# Side-chain replacements in an antibody Fv against a MafI family immunity protein

The target was a MafI family immunity protein from Thermomonosporaceae: MNLFRTHEDYIELRRWESRLAALLESLADRLDIAEREDAAEYLAHGESGLLIEFVADWIGEDERPITDEERAVLLALAGELDEQVRDRVARSLSPPGGAGGL

The starting binder was an antibody Fv: VH: QVQLQQSGPRLVRPSQTLSLTCAISGDSVTKYFVAWSWIRQSPSRGLEWLGRTSYYSSWYDDYAVSVKSRITVNPDTSRNQFTLQLNSVTPEDTALYYCARQSFGRKEGYHAFAYWGQGTLVTVSS VL: QSALTQPASVSGSPGQSITISCTGTSSVNIEVRGVSWYQQHPDKAPKVLLYEDSTRASGVSSRFSGSKSGNTASLTISGLQAEDQADYHCSSYPNFFSQVFGGGTKLTVL

The site was largely helical. It combined aromatic and aliphatic residues (Tyr42, Leu50, Phe54, Trp58) with many carboxylates, among them Glu35, Asp38, Glu41, Asp57 and Glu61 on the helices and Asp32 and Glu47 in loops.

Binder residues are marked heavy or light, and unmarked residues belong to the target. Numbering is sequential along each chain and follows no antibody scheme. Every structure and outcome described here was computed, and none was measured.

## Round 1. Heavy F33Y

Heavy F33Y ranked lower than the parent sequence, meaning the best design so far, here the starting Fv. The CDR-H1 phenylalanine had rested against Asp57 and Trp58. Tyrosine added only a hydroxyl, which may have been hard to accommodate, but the variant could not be placed reliably enough to tell.

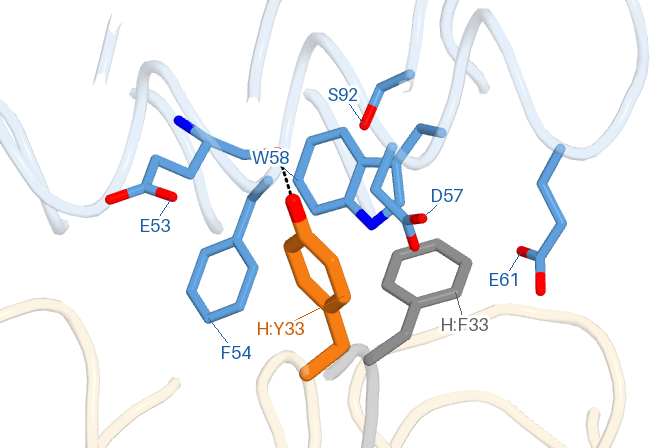
Heavy F33Y near Asp57 and Trp58, with the old side chain in gray, the new one in orange and target residues in blue. These views use one predicted model apiece and draw its polar contacts as dashes; a bond that most other predictions lack is treated as absent in the text.

## Round 2. Light F96Y

The calculation disfavored light F96Y. In CDR-L3, the original ring lay against Asp38, Tyr42 and Phe54. The variant's binding geometry was uncertain, so crowding by the added hydroxyl remained only a possibility.

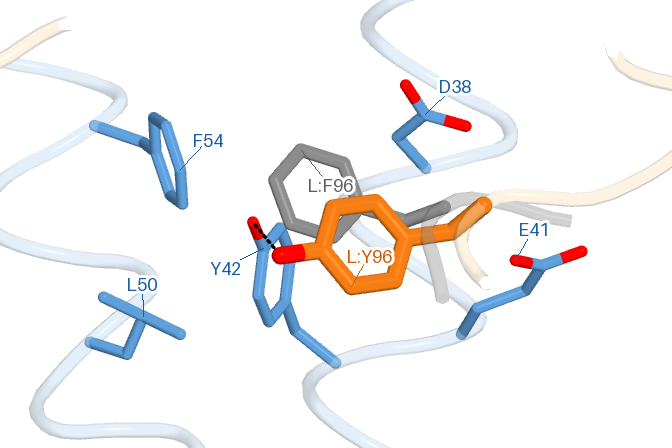
Light F96Y beside Asp38, Tyr42 and Phe54.

## Round 3. Light F96G

Light F96G came out about level with the parent sequence and was not adopted. The ring's packing gave way to backbone hydrogen bonds with Glu41 and Tyr42, while heavy Ser57 gained a hydrogen bond to Glu53. These polar contacts may have offset the missing ring.

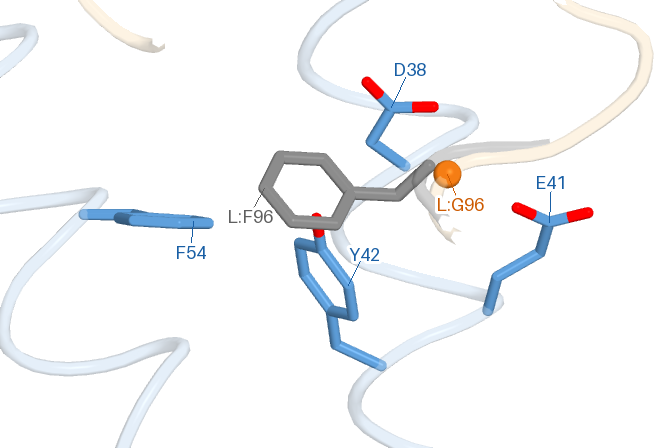
Light F96G with Asp38, Glu41, Tyr42 and Phe54.

## Round 4. Heavy F104I

Heavy F104I brought a predicted loss. This CDR-H3 phenylalanine had contacted Phe54 and formed a backbone hydrogen bond to Trp58. Branched isoleucine may have matched the aromatic neighbor less well than a flat ring, although no dependable model emerged to show it.

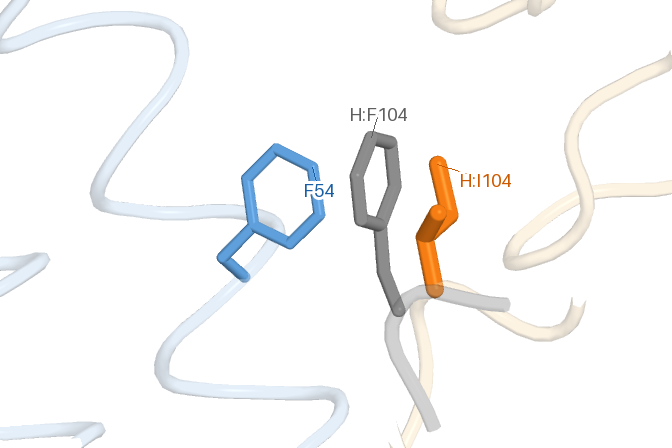
Heavy F104I next to Phe54.

## Round 5. Heavy Y32W

With heavy Y32W, the design came out behind in the prediction. The CDR-H1 tyrosine had lain against Arg88 and hydrogen-bonded to it. Tryptophan is bulkier and lacks the hydroxyl, and either difference could have mattered; its own contacts were unresolved.

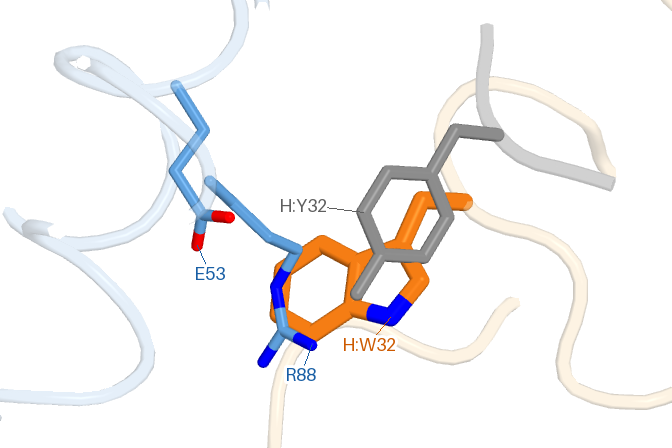
Heavy Y32W with Glu53 and Arg88.

## Round 6. Heavy F33N/R106N

The double replacement heavy F33N/R106N ranked far lower. It removed both the ring on Asp57 and Trp58 and the CDR-H3 arginine that formed salt bridges with Asp32 and Glu35. Short, neutral asparagine offers neither a broad surface nor a charge. The complex was poorly defined, and the two effects could not be separated.

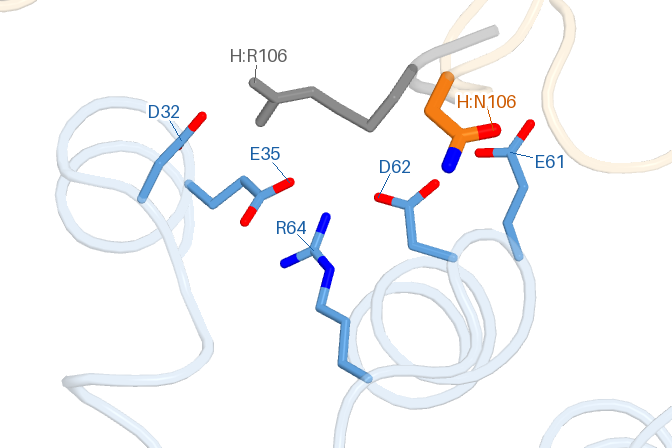
Heavy R106N, laid onto the parent's pose, near Asp32, Glu35 and Glu61.

## Round 7. Heavy Y110I/light F97R

Heavy Y110I/light F97R was strongly disfavored by the calculation. Heavy Tyr110, in CDR-H3, had hydrogen-bonded to Asp38 and touched Trp58, while light Phe97, in CDR-L3, had covered Glu41, Tyr42 and His45. Losing both rings plausibly cost packing, but the variant found no trustworthy orientation, and neither replacement was tested alone.

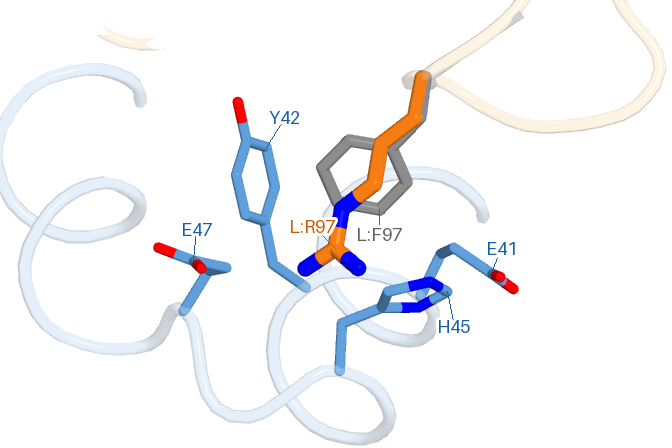
Light F97R, laid onto the parent's pose, beside Glu41, Tyr42 and His45.

## Round 8. Heavy S58R/K107R

Heavy S58R/K107R gave a predicted gain and became the parent sequence. In CDR-H2, heavy Ser58 had made no lasting contact, whereas arginine reached Glu47 and formed a salt bridge. In CDR-H3, heavy Arg107 kept the lysine's packing against Glu61 and added a hydrogen bond to that residue's backbone. Either new interaction, or both, could have been responsible.

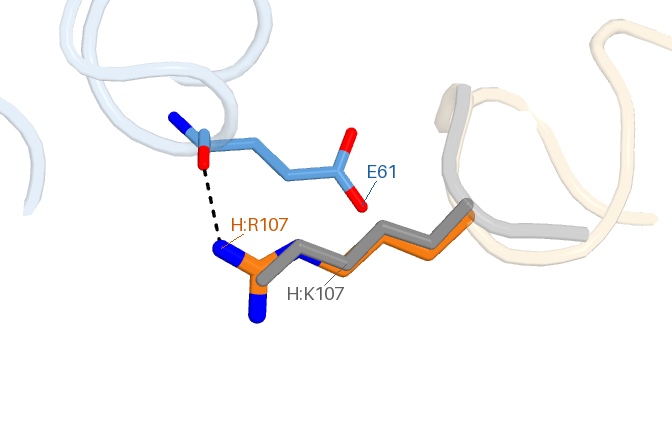
Heavy K107R beside Glu61.

## Round 9. Heavy Y110R

Heavy Y110R ranked higher and was carried forward. Tyrosine had contacted Ala34, Glu35, Asp38 and Trp58, with a hydrogen bond to Asp38. Arginine instead formed salt bridges with Asp32 and Glu35, and heavy Arg107 gained a backbone hydrogen bond to Glu61.

Hydrogen bonds were lost from heavy Tyr32 to Arg88, heavy Phe104 to Trp58 and heavy His111 to Asp38. Better charge pairing at the acidic patch apparently outweighed those losses.

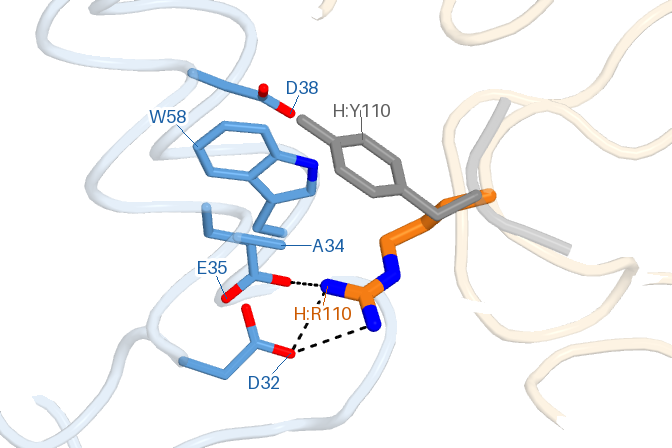
Heavy Y110R among Asp32, Glu35, Asp38 and Trp58.

## Round 10. Heavy R106Y

Heavy R106Y produced a large predicted loss. The arginine had paired with Asp32 and Glu35 and made a backbone hydrogen bond to Glu61; with tyrosine, the Fv had no well-defined placement. A positive charge therefore seemed valuable here, despite the nearby like charge of Arg64 and although heavy Arg110 engaged the same carboxylates.

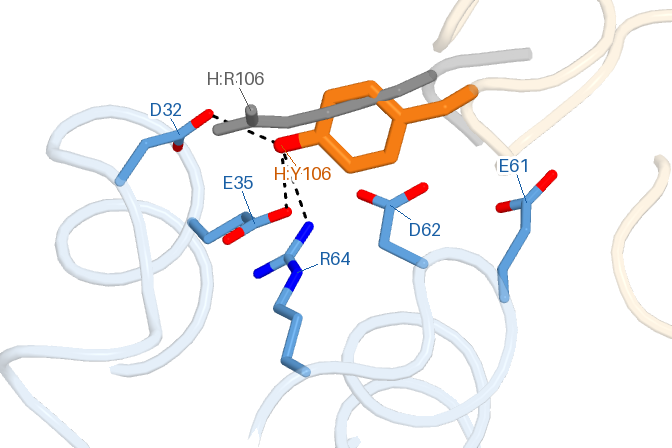
Heavy R106Y with Asp32, Glu35, Glu61 and Arg64.

## Round 11. Heavy F33H

Heavy F33H fell behind the parent sequence in the prediction. Phenylalanine had spanned Asp57, Trp58 and Glu61, whereas histidine touched only Asp57, to which it hydrogen-bonded. The new bond probably did not repay the packing given up by the smaller, more polar ring.

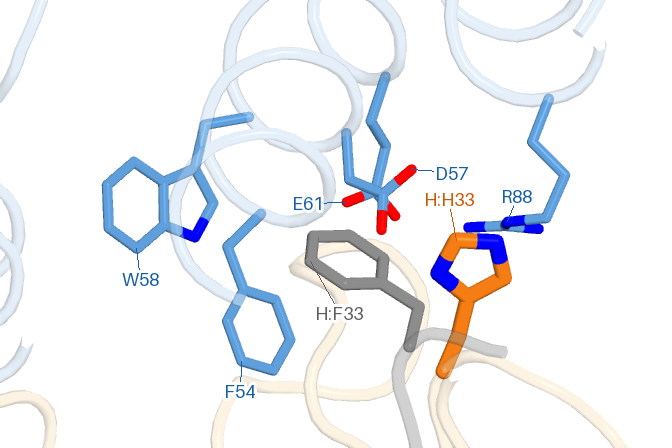
Heavy F33H near Asp57, Trp58 and Glu61.

## Round 12. Light F96P

Light F96P was strongly favored by the calculation and joined the parent sequence. Phenylalanine had contacted Asp38, Tyr42 and Phe54, with a backbone hydrogen bond to Glu41. Proline sat against Asp38, Glu41 and Tyr42.

These contacts alone did not explain so large a gain. Glycine had already suggested that the aromatic ring was dispensable, and proline's restricted backbone may additionally have held CDR-L3 in a suitable shape.

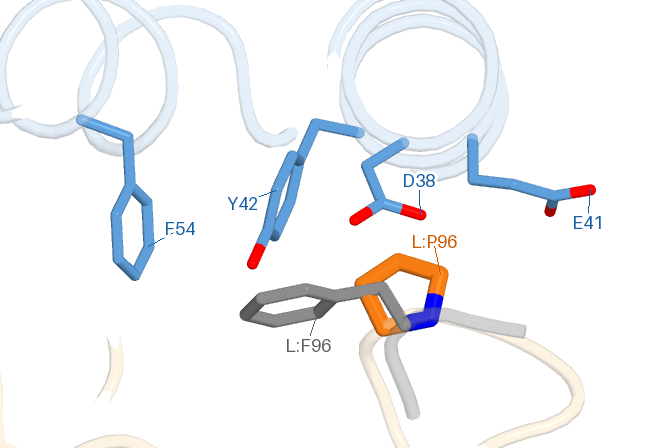
Light F96P beside Asp38, Glu41, Tyr42 and Phe54.

## Round 13. Heavy Y56N/light R33Q

Heavy Y56N/light R33Q came out far behind in the prediction. Heavy Tyr56, in CDR-H2, had lain across Leu50, Glu53 and Phe54 and hydrogen-bonded to Asp57; asparagine retained only Leu50. In CDR-L1, light Arg33 had formed a salt bridge with Asp38, whereas glutamine merely grazed Glu37 and Asp38. Heavy Phe33 also exchanged Trp58 and Glu61 for Glu53. Lost packing and lost charge pairing could both have contributed.

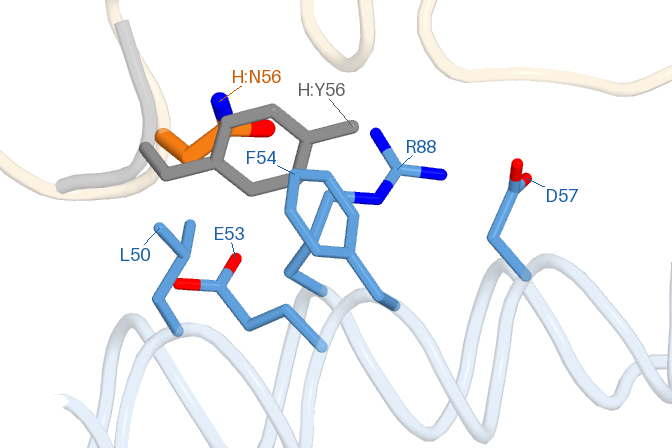
Heavy Y56N with Leu50, Glu53, Phe54 and Asp57.

## Round 14. Heavy F33Y/R107E

Heavy F33Y/R107E ranked far below the parent sequence. Phenylalanine had contacted Phe54, Asp57, Trp58 and Glu61, but tyrosine kept only Asp57. Where arginine had held Glu61, glutamate made no persistent contact, perhaps because the carboxylates repelled each other.

The Fv shifted, gaining hydrogen bonds to Arg88 and the Leu50 backbone but losing CDR-H2 bonds to Glu47, Glu53 and Asp57. Since heavy F33Y had been disfavored alone, the charge reversal could not take all the blame.

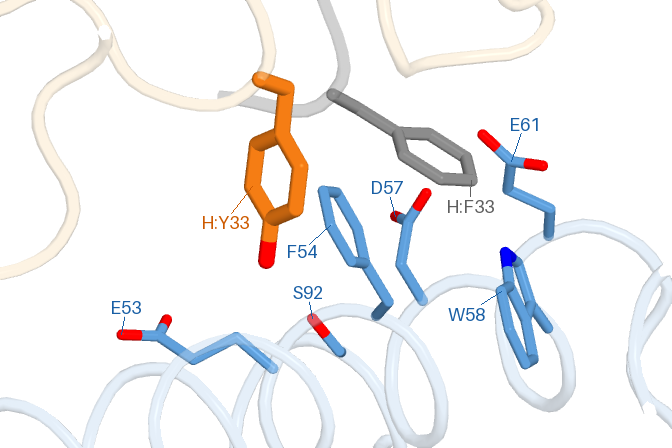
Heavy F33Y near Phe54, Asp57, Trp58 and Glu61.

## Round 15. Heavy G105N

For heavy G105N, the predicted loss was large. The CDR-H3 glycine had only brushed Glu61, while asparagine packed against it and heavy Ser57 gained a hydrogen bond to Arg88. The contacts thus offered no explanation. The loop may have needed a backbone conformation most accessible to glycine.

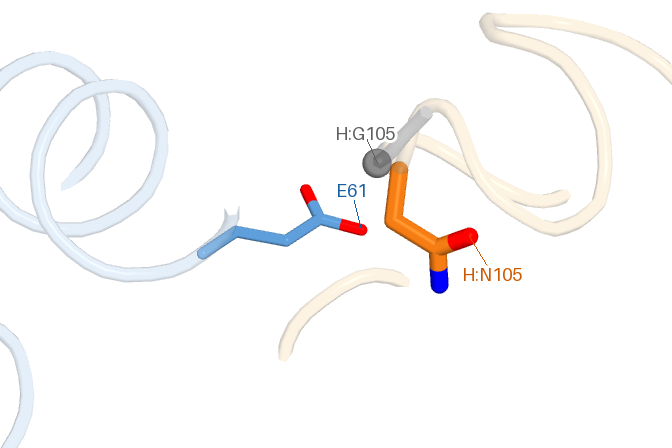
Heavy G105N next to Glu61.

## Round 16. Heavy R110S/light V32A

The calculation strongly disfavored heavy R110S/light V32A. Serine lost the salt bridges to Asp32 and Glu35 and found no regular partner, while alanine in CDR-L1 preserved valine's contact with Ile33. Elsewhere, hydrogen bonds to Arg88 appeared, but heavy Phe33 left Trp58 and Glu61, and heavy Tyr56 lost its bond to Asp57. The missing arginine was a plausible cause, though its effect was not isolated.

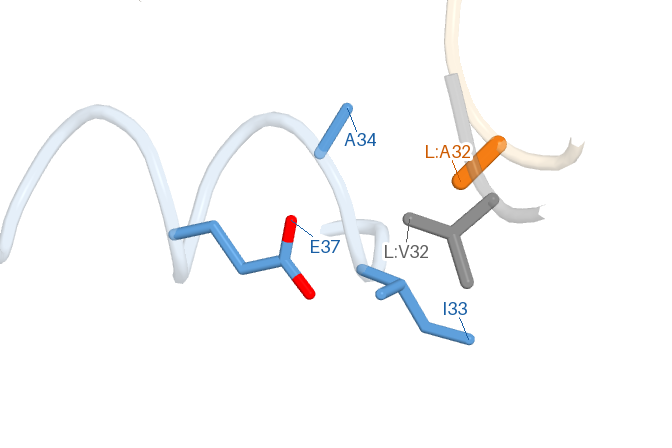
Light V32A with Ile33, Ala34 and Glu37.

## What the target wants from a binder

The best design carried heavy S58R/K107R/Y110R and light F96P, and ranked far above the start in the prediction: VH: QVQLQQSGPRLVRPSQTLSLTCAISGDSVTKYFVAWSWIRQSPSRGLEWLGRTSYYSRWYDDYAVSVKSRITVNPDTSRNQFTLQLNSVTPEDTALYYCARQSFGRREGRHAFAYWGQGTLVTVSS VL: QSALTQPASVSGSPGQSITISCTGTSSVNIEVRGVSWYQQHPDKAPKVLLYEDSTRASGVSSRFSGSKSGNTASLTISGLQAEDQADYHCSSYPNPFSQVFGGGTKLTVL

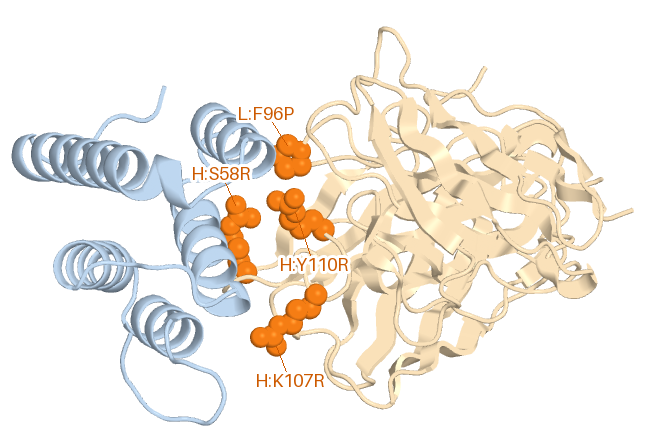
The whole final complex, with the target in pale blue, the binder in pale orange and side chains that differ from the start as orange spheres.

The predictions favored arginines facing the target's carboxylates. The clearest cases were heavy Arg106 and heavy Arg110, both paired with Asp32 and Glu35. Heavy Arg58 at Glu47 and heavy Arg107 at Glu61 were favored as a pair, while support for light Arg33 at Asp38 came only from a double replacement.

They also favored aromatic side chains: heavy Phe33 across Phe54, Asp57, Trp58 and Glu61, heavy Phe104 on Phe54, and heavy Tyr32 on Arg88. Heavy Tyr56 and light Phe97 supplied further packing, though neither was varied alone. Within the loops, proline was preferred at light position 96 and glycine at heavy position 105, possibly for their backbone properties.

By these calculations, the changes to avoid were removing positive charge opposite the acidic patches, making heavy Phe33 more polar, and exchanging fitted rings for side chains as different in shape as isoleucine at heavy 104 or tryptophan at heavy 32. Added hydrogen bonds alone did not reliably signal stronger predicted binding.